# Substitutions in a minibinder against a tRNA-binding domain

The target was the tRNA-binding domain of the phenylalanine–tRNA ligase beta subunit from Neisseria meningitidis serogroup A / serotype 4A.

Target sequence: APAFAGVVIAEVKSVEKHPDADRLNVTRVDVGTGELVQIVCGAPNVKAGIKVPCSLPGAVLPGNFKIKPTKMRGVVSNGMLCSTDELGLPDDGVNGLHILPEDAPVGTNIR

Starting binder sequence: GIEYRMSTVMRILMKLNAIKNSVSKKELRIAFLKMVSEEAKKLDKPKRAEELILDATELFKQYFENEDDEENN

All structures and effects on binding described here came from computation rather than measurement.

## 1. R5D+L54I

In the starting binder, which served as the first template, R5 on helix 1 hydrogen-bonded to target N95, and L54 on helix 3 lay against target R73. In the R5D+L54I mutant, predicted binding was about as strong as in the template, which was kept. D5 only grazed target G42 and P44, and I54 scarcely reached target R73. The original contacts may have mattered little, or a new hydrogen bond from binder S7 to target E86 may have offset their loss.

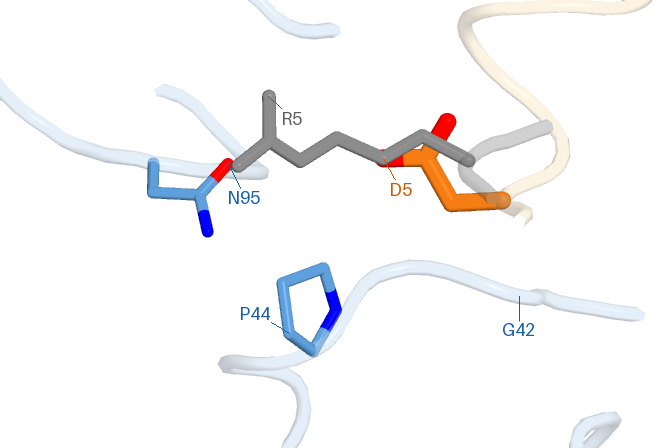
R5D is shown with target G42, P44 and N95, with the old side chain in gray, the new one in orange and target residues in blue. Dashes in these pictures mark polar contacts in a single prediction; a bond that most other predictions lack is treated as absent in the text.

## 2. S7Y+E58W

Binder S7 on helix 1 brushed target E86, while E58 on helix 3 rested on target M72 and hydrogen-bonded to the R73 backbone. S7Y+E58W was predicted to impair binding severely and was dropped. The mutant could not be placed reliably on the target, so no contacts explain the result, although either aromatic ring may have been too bulky for its site.

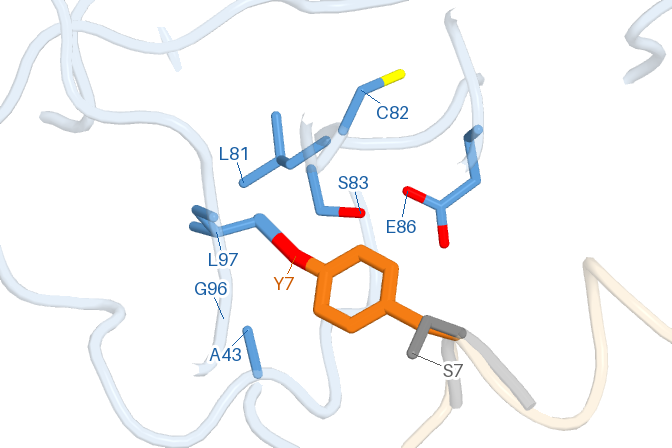
S7Y is shown with target A43, L81, C82, S83, E86, G96 and L97.

## 3. I2E+N17S+K20I

On binder helix 1, N17 hydrogen-bonded to the backbone of target G63 and N64 and touched F65, whereas K20 had no lasting contact. Binder loop residue I2 grazed target N95. For I2E+N17S+K20I, the predicted affinity improved, and this mutant became the template.

S17 kept the asparagine's contacts, E2 just reached target R23, and I20 stayed free. Binder A18 gained a backbone-to-backbone hydrogen bond with target G63, and binder Y63 met target I67, though binder L54 left target R73. The shorter serine plausibly let helix 1 settle closer to the target backbone, but its effect was not isolated.

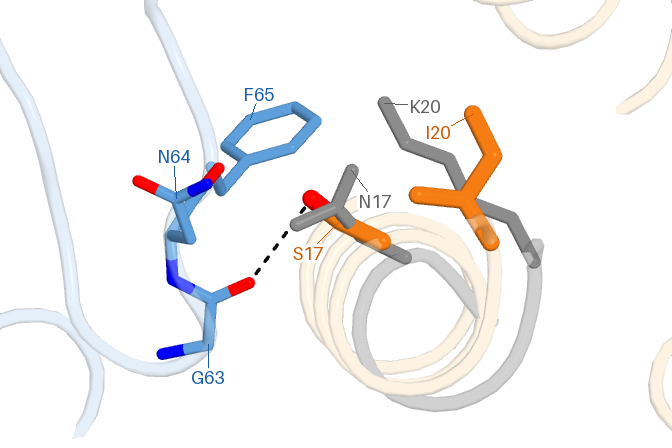
N17S+K20I is shown with target G63, N64 and F65.

## 4. M14L+D55M+Y63E

Binder M14 on helix 1 sat against target P62, F65 and E86. On helix 3, D55 touched target M72 and formed a salt bridge with R73, while Y63 covered target F65, I67, K68 and T70 and hydrogen-bonded to the K68 backbone. With M14L+D55M+Y63E, the binder was expected to bind far worse, and the template stood. No dependable model of the complex emerged. Removing a salt bridge and a broad aromatic contact together could have been responsible.

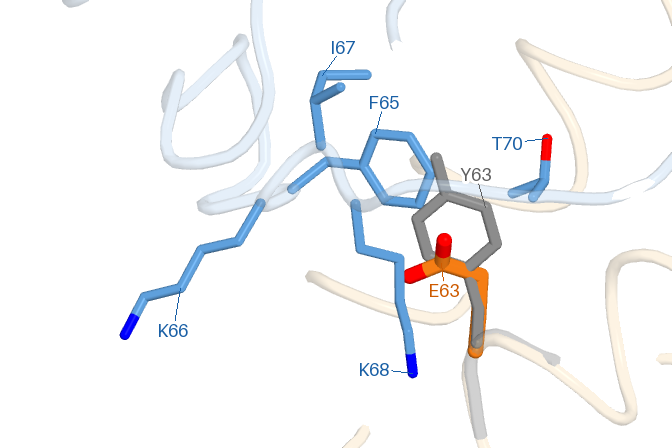
Y63E is shown with target F65, K66, I67, K68 and T70, with the mutant laid onto the template's pose.

## 5. G1Y+S17Y

The binder's terminal G1 had no stable contact, whereas S17 hydrogen-bonded to the backbone of target G63 and N64 and touched F65. G1Y+S17Y showed weaker computed binding than the template and was set aside. Y1 remained unengaged. Y17 lay on target N64 and F65 without the serine's hydrogen bonds, and binder A18 and Y63 parted from target G63 and I67, respectively. The large ring probably held helix 1 away from the target backbone.

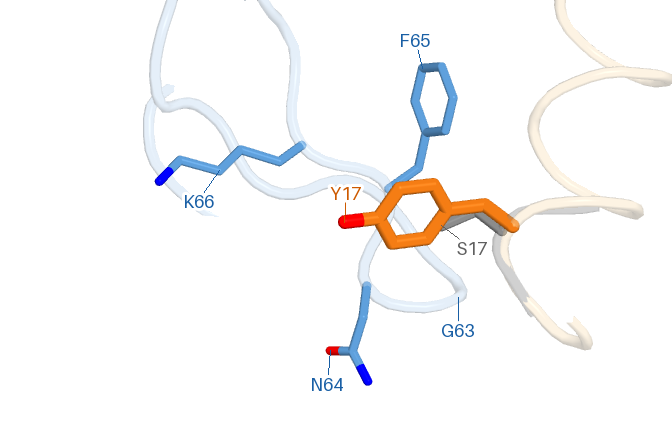
S17Y is shown with target G63, N64, F65 and K66.

## 6. R5K+M14E

Binder R5 hydrogen-bonded to target N95, and binder M14 nestled against target P62, F65 and E86. R5K+M14E appeared to have little effect on predicted binding and was not carried forward. K5 and E14 reproduced the old contacts, and binder R11 gained packing against target D85. Lysine preserved the positive charge, and the unbranched stem of glutamate may have stood in for methionine.

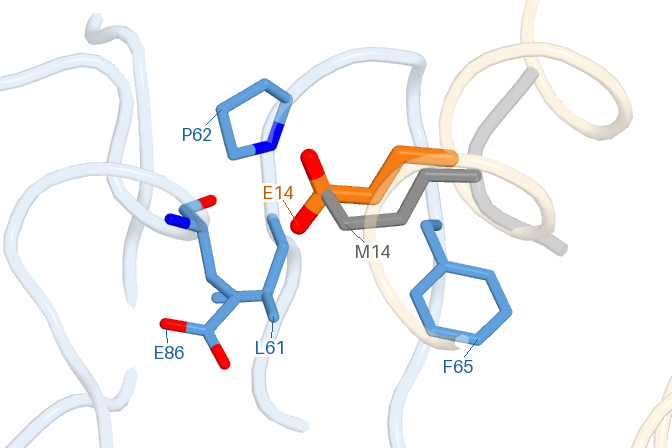
M14E is shown with target L61, P62, F65 and E86.

## 7. A18I+Y63R

Binder A18 on helix 1 shared a backbone hydrogen bond with target G63, and binder Y63 spanned target F65, I67, K68 and T70, bonding to the K68 backbone. In the A18I+Y63R mutant, modelled binding was weaker than in the template, which was retained.

I18 hardly reached target G63, and R63 kept only the packing on target F65 while hydrogen-bonding to the K66 backbone. Binder S17 lost its hydrogen bonds, and binder M14 left target P62. The branched isoleucine may have disturbed the close approach of helix 1, and arginine seemed a poor replacement for a flat ring.

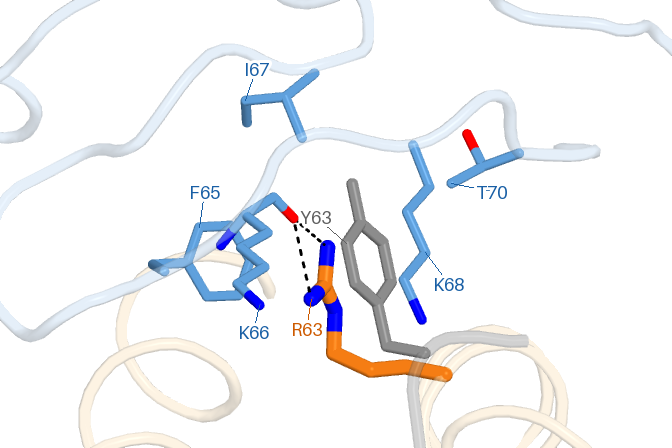
Y63R is shown with target F65, K66, I67, K68 and T70.

## 8. S17W+E51H+Q62S

Binder S17 engaged target G63, N64 and F65. On helix 3, E51 touched target R73 near the like-charged D22, while Q62 rested on target T70 and made backbone-mediated hydrogen bonds with K68 and K71. The prediction for S17W+E51H+Q62S was a large impairment, and the mutant was discarded. Its position on the target was too uncertain to assign contacts. Crowding by W17 would agree with the tyrosine result, although the other substitutions may have contributed.

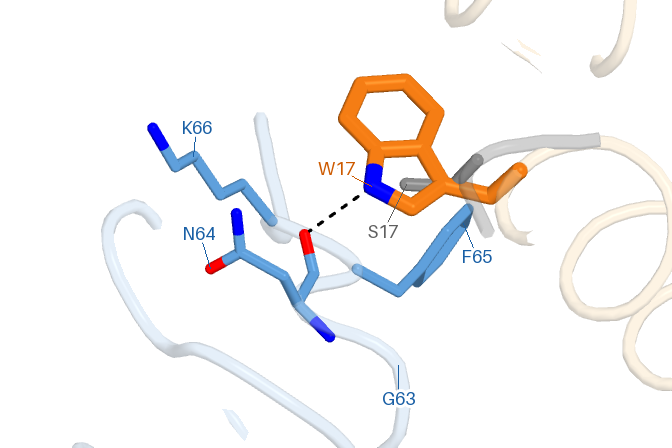
S17W is shown with target G63, N64, F65 and K66.

## 9. R48Y+Q62E

Binder R48 on helix 3 formed a salt bridge with target D22 and lay against the like-charged R23. Binder Q62 engaged target K68, T70 and K71. For R48Y+Q62E, the computed affinity declined, leaving the template unchanged.

E62 retained the glutamine's contacts, but Y48 kept only the packing on target R23. Binder E51 paired with that arginine, while binder D55 and Y63 lost target M72 and I67, respectively. The missing salt bridge to target D22 was a possible cause, though a cost from the new charge at position 62 could not be excluded.

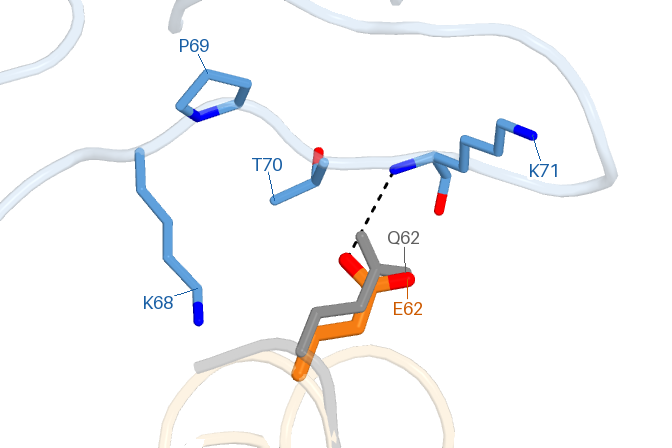
Q62E is shown with target K68, P69, T70 and K71.

## 10. L13Y+R48H

Binder L13 on helix 1 touched target F65, and binder R48 paired with target D22 alongside R23. With L13Y+R48H, the binder was predicted to bind worse, and neither substitution was kept. Y13 still met target F65, and H48 packed against and hydrogen-bonded to target R23 but made no salt bridge with D22. Binder E51 again paired with target R23, while binder R5 lost target N95. Binder M10 shifted from target F65 to E86, suggesting that the larger Y13 competed for room around the phenylalanine.

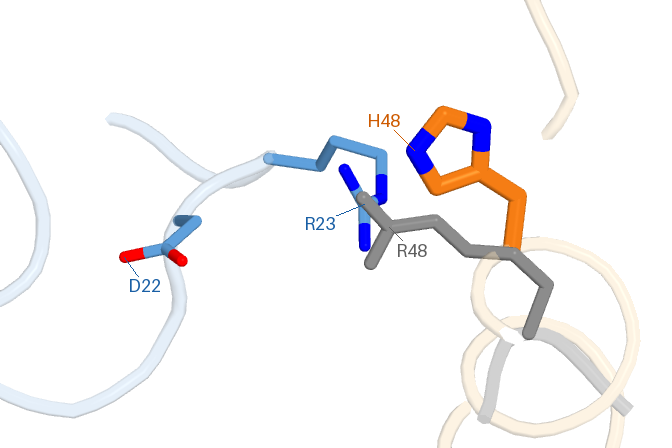
R48H is shown with target D22 and R23.

## 11. S17Y+A18S

Binder S17 and A18 together hydrogen-bonded to the target backbone at G63 and N64, with the serine also touching F65. S17Y+A18S was expected to show weaker binding than the template and was not adopted. Y17 again lay on target N64 and F65 without hydrogen bonds, and S18 had no persistent contact. The similar result in mutant 5 pointed to the shared tyrosine, whose packing apparently could not replace the backbone bonds.

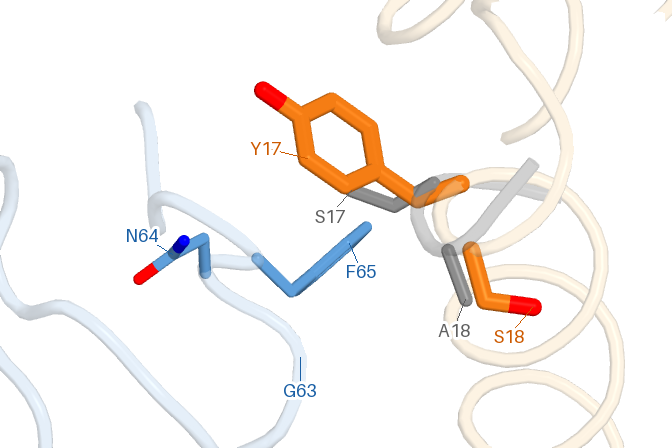
S17Y+A18S is shown with target G63, N64 and F65.

## 12. M10Q+R11P

On binder helix 1, M10 lay against target F65 and M80, and R11 formed a salt bridge with target D85. M10Q+R11P appeared to impair modelled binding, so the template was kept. Q10 touched target M80 and E86 but not F65, P11 only skimmed target D85, and binder Y63 lost its hydrogen bond to target K68. Besides removing the charge, proline may have strained the helix, since it lacks a backbone amide hydrogen.

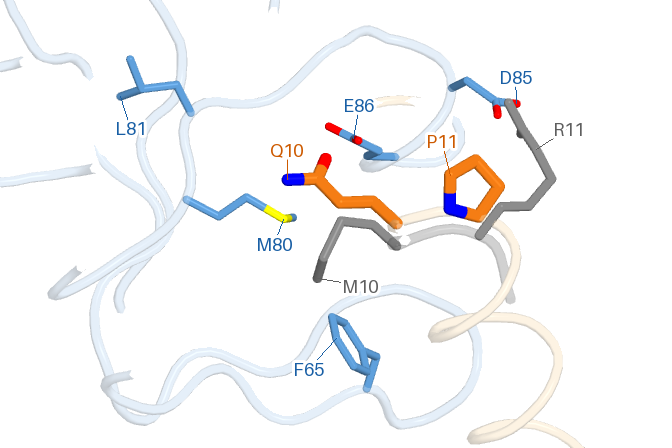
M10Q+R11P is shown with target F65, M80, L81, D85 and E86.

## 13. M10R+R48D

Binder M10 contacted target F65 and M80, and binder R48 bridged to target D22 beside R23. In the M10R+R48D mutant, predicted binding was roughly as strong as in the template, which remained in use.

R10 touched target M80 and hydrogen-bonded to the L81 backbone. Binder D48 and E51 formed salt bridges with target R23, which binder Y4 also reached, while binder Y63 lost target I67 and its hydrogen bond to K68. The gains and losses may have cancelled.

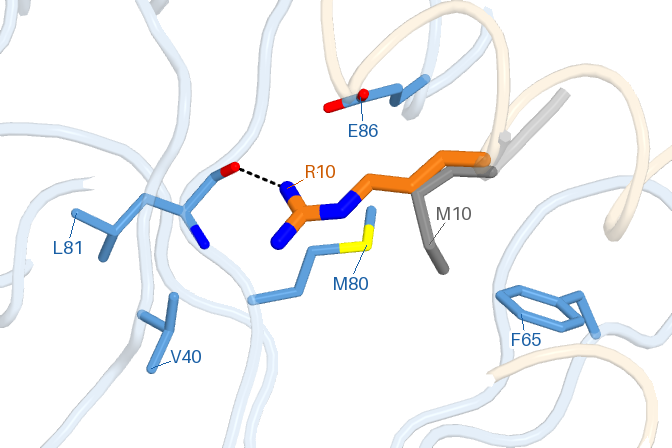
M10R is shown with target V40, F65, M80, L81 and E86.

## 14. M10W+E51D

Binder M10 rested on target F65 and M80, and binder E51 touched target R73 close to D22. M10W+E51D was predicted to improve binding and became the template.

W10 covered target F65, M80 and E86, and D51 formed a salt bridge with target R73 while staying near D22. Binder Y4 and L54 gained packing on target R23 and R73, respectively, and binder D55 lost target M72. The indole probably filled the hydrophobic patch more fully, and the shorter acid may have met the arginine at a better angle, but their contributions were not separated.

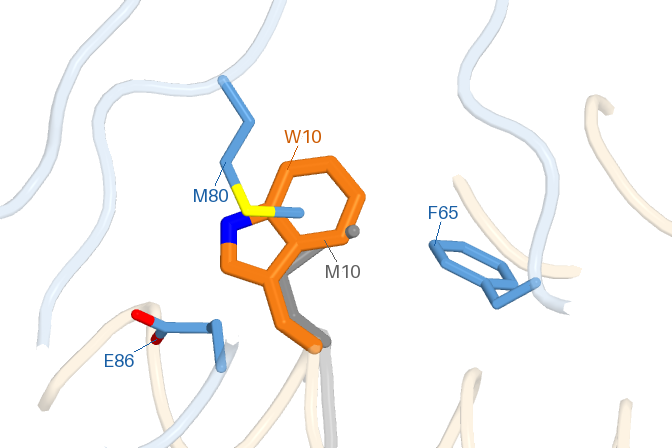
M10W is shown with target F65, M80 and E86.

## 15. M14R+S17I+Q62Y

In this template, binder M14 touched target L61, F65 and E86. Binder S17 engaged target G63, N64 and F65, and binder Q62 engaged target K68, T70 and K71. For M14R+S17I+Q62Y, the predicted affinity declined sharply, and the mutant was dropped.

R14 formed a salt bridge with target D85 and, like I17, touched target F65, while Y62 lay on target T70 and K71. The hydrogen bonds from binder positions 17, 18 and 62 were gone, and the new ion pair seemingly could not make up for them.

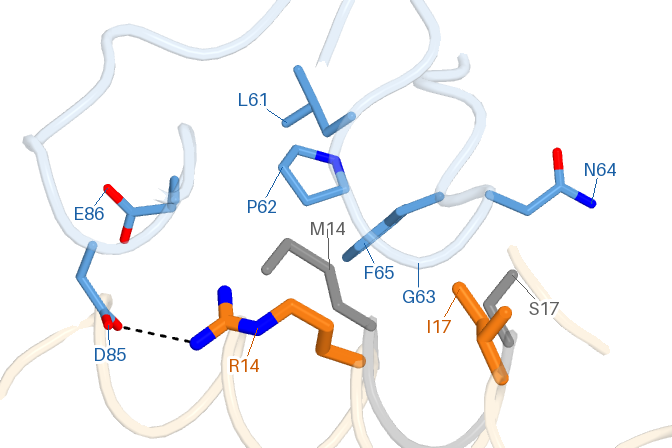
M14R+S17I is shown with target L61, P62, G63, N64, F65, D85 and E86.

## 16. M14W+A18T+D51Q

Binder M14 sat among target L61, F65 and E86, binder A18 hydrogen-bonded to target G63, and binder D51 paired with target R73. With M14W+A18T+D51Q, the binder was expected to bind much worse, and the template stood. No trustworthy bound arrangement was obtained, leaving the cause open. Added bulk on helix 1 and removal of the charge at position 51 were both candidates.

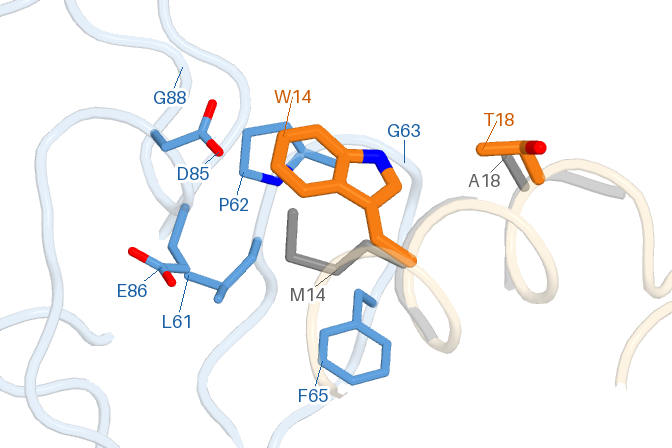
M14W+A18T is shown with target L61, P62, G63, F65, D85, E86 and G88.

## 17. R11E+L13V

Binder R11 formed a salt bridge with target D85, and binder L13 leaned on target F65. R11E+L13V showed weaker computed binding than the template and was set aside. V13 still reached target F65, but E11 had no stable partner, and binder S17 and A18 lost their hydrogen bonds to target G63. Repulsion from the acidic target D85 and E86 was a plausible cause, though the smaller valine could also have shifted the helix.

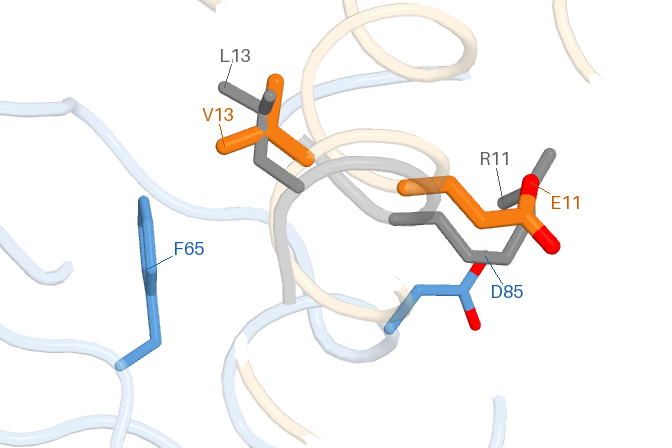
R11E+L13V is shown with target F65 and D85.

## 18. E3V+S7K

Binder loop residue E3 hydrogen-bonded to target N95, and binder S7 made only glancing contact with target E86. E3V+S7K appeared to improve predicted binding and became the template.

V3 had no lasting contact, whereas K7 lay against target D85. Binder Y4 moved from target R23 onto G42, A43 and P44, while binder R5 and Y63 lost target N95 and I67, respectively. A flexible, positive lysine likely suited the acidic patch, although no salt bridge was seen, and releasing the loop may have let Y4 find a better seat.

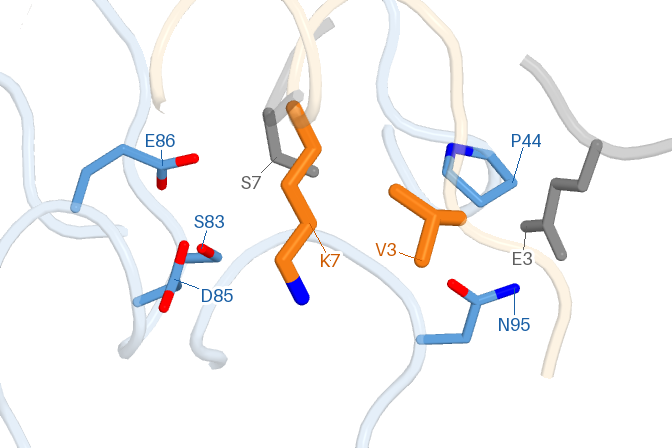
E3V+S7K is shown with target P44, S83, D85, E86 and N95.

## 19. P46E+R48D

On binder helix 3, P46 had no persistent target contact, and R48 paired with target D22 beside R23. In the P46E+R48D mutant, modelled binding was weaker than in the template, which was retained.

E46 stayed free, and binder D48 and D51 formed salt bridges with target R23. Binder Y4 returned to that arginine, leaving target G42, A43 and P44. Giving up this packing may explain the contrast with mutant 13, whose template lacked it, although the accompanying substitutions also differed.

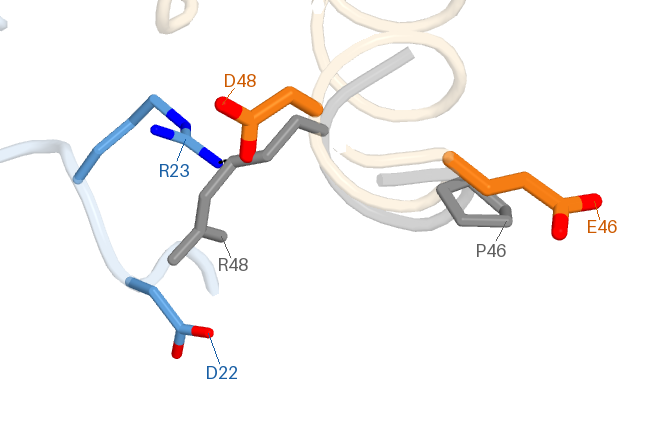
P46E+R48D is shown with target D22 and R23.

## Final design and target preferences

The best design was mutant 18, which carried I2E+E3V+S7K+M10W+N17S+K20I+E51D and was predicted to bind far better than the starting binder, with a confidently modelled interface.

Final binder sequence: GEVYRMKTVWRILMKLSAIINSVSKKELRIAFLKMVSEEAKKLDKPKRAEDLILDATELFKQYFENEDDEENN

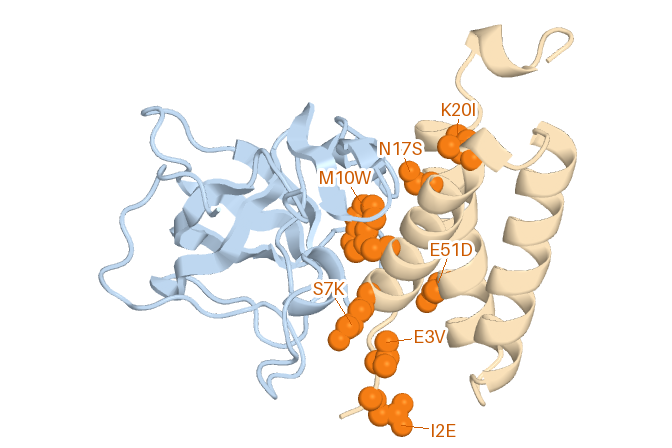
The whole final complex is shown with the target in pale blue, the binder in pale orange and the side chains that differ from the start as orange spheres.

On binder helix 1, the predictions favored hydrophobic packing around target F65 by W10, L13 and M14, with the tryptophan also reaching target M80, although mutants carrying R10 or E14 held level. They favored small residues at positions 17 and 18, where serine and alanine allowed hydrogen bonds to the target backbone at G63 and N64. Binder K7 and R11 supplied positive charge toward the acidic target D85 and E86, though the R11 salt bridge was not seen in the final model. In the preceding loop, the aromatic Y4 lay on target G42, A43, P44 and G96.

On binder helix 3, the predictions favored acids at positions 51 and 55 facing target R73, and generally arginine at 48 facing target D22. Binder E58 and L59 covered target M72, while Q62 and the aromatic Y63 combined packing with backbone hydrogen bonds along the target stretch from F65 to K71.

The predictions disfavored bulky or branched residues at binder positions 17 and 18, proline or an acid at 11, charged replacements for Y63, and aromatic rings placed together at 7 and 58. Because every mutant combined substitutions, these preferences remain inferences.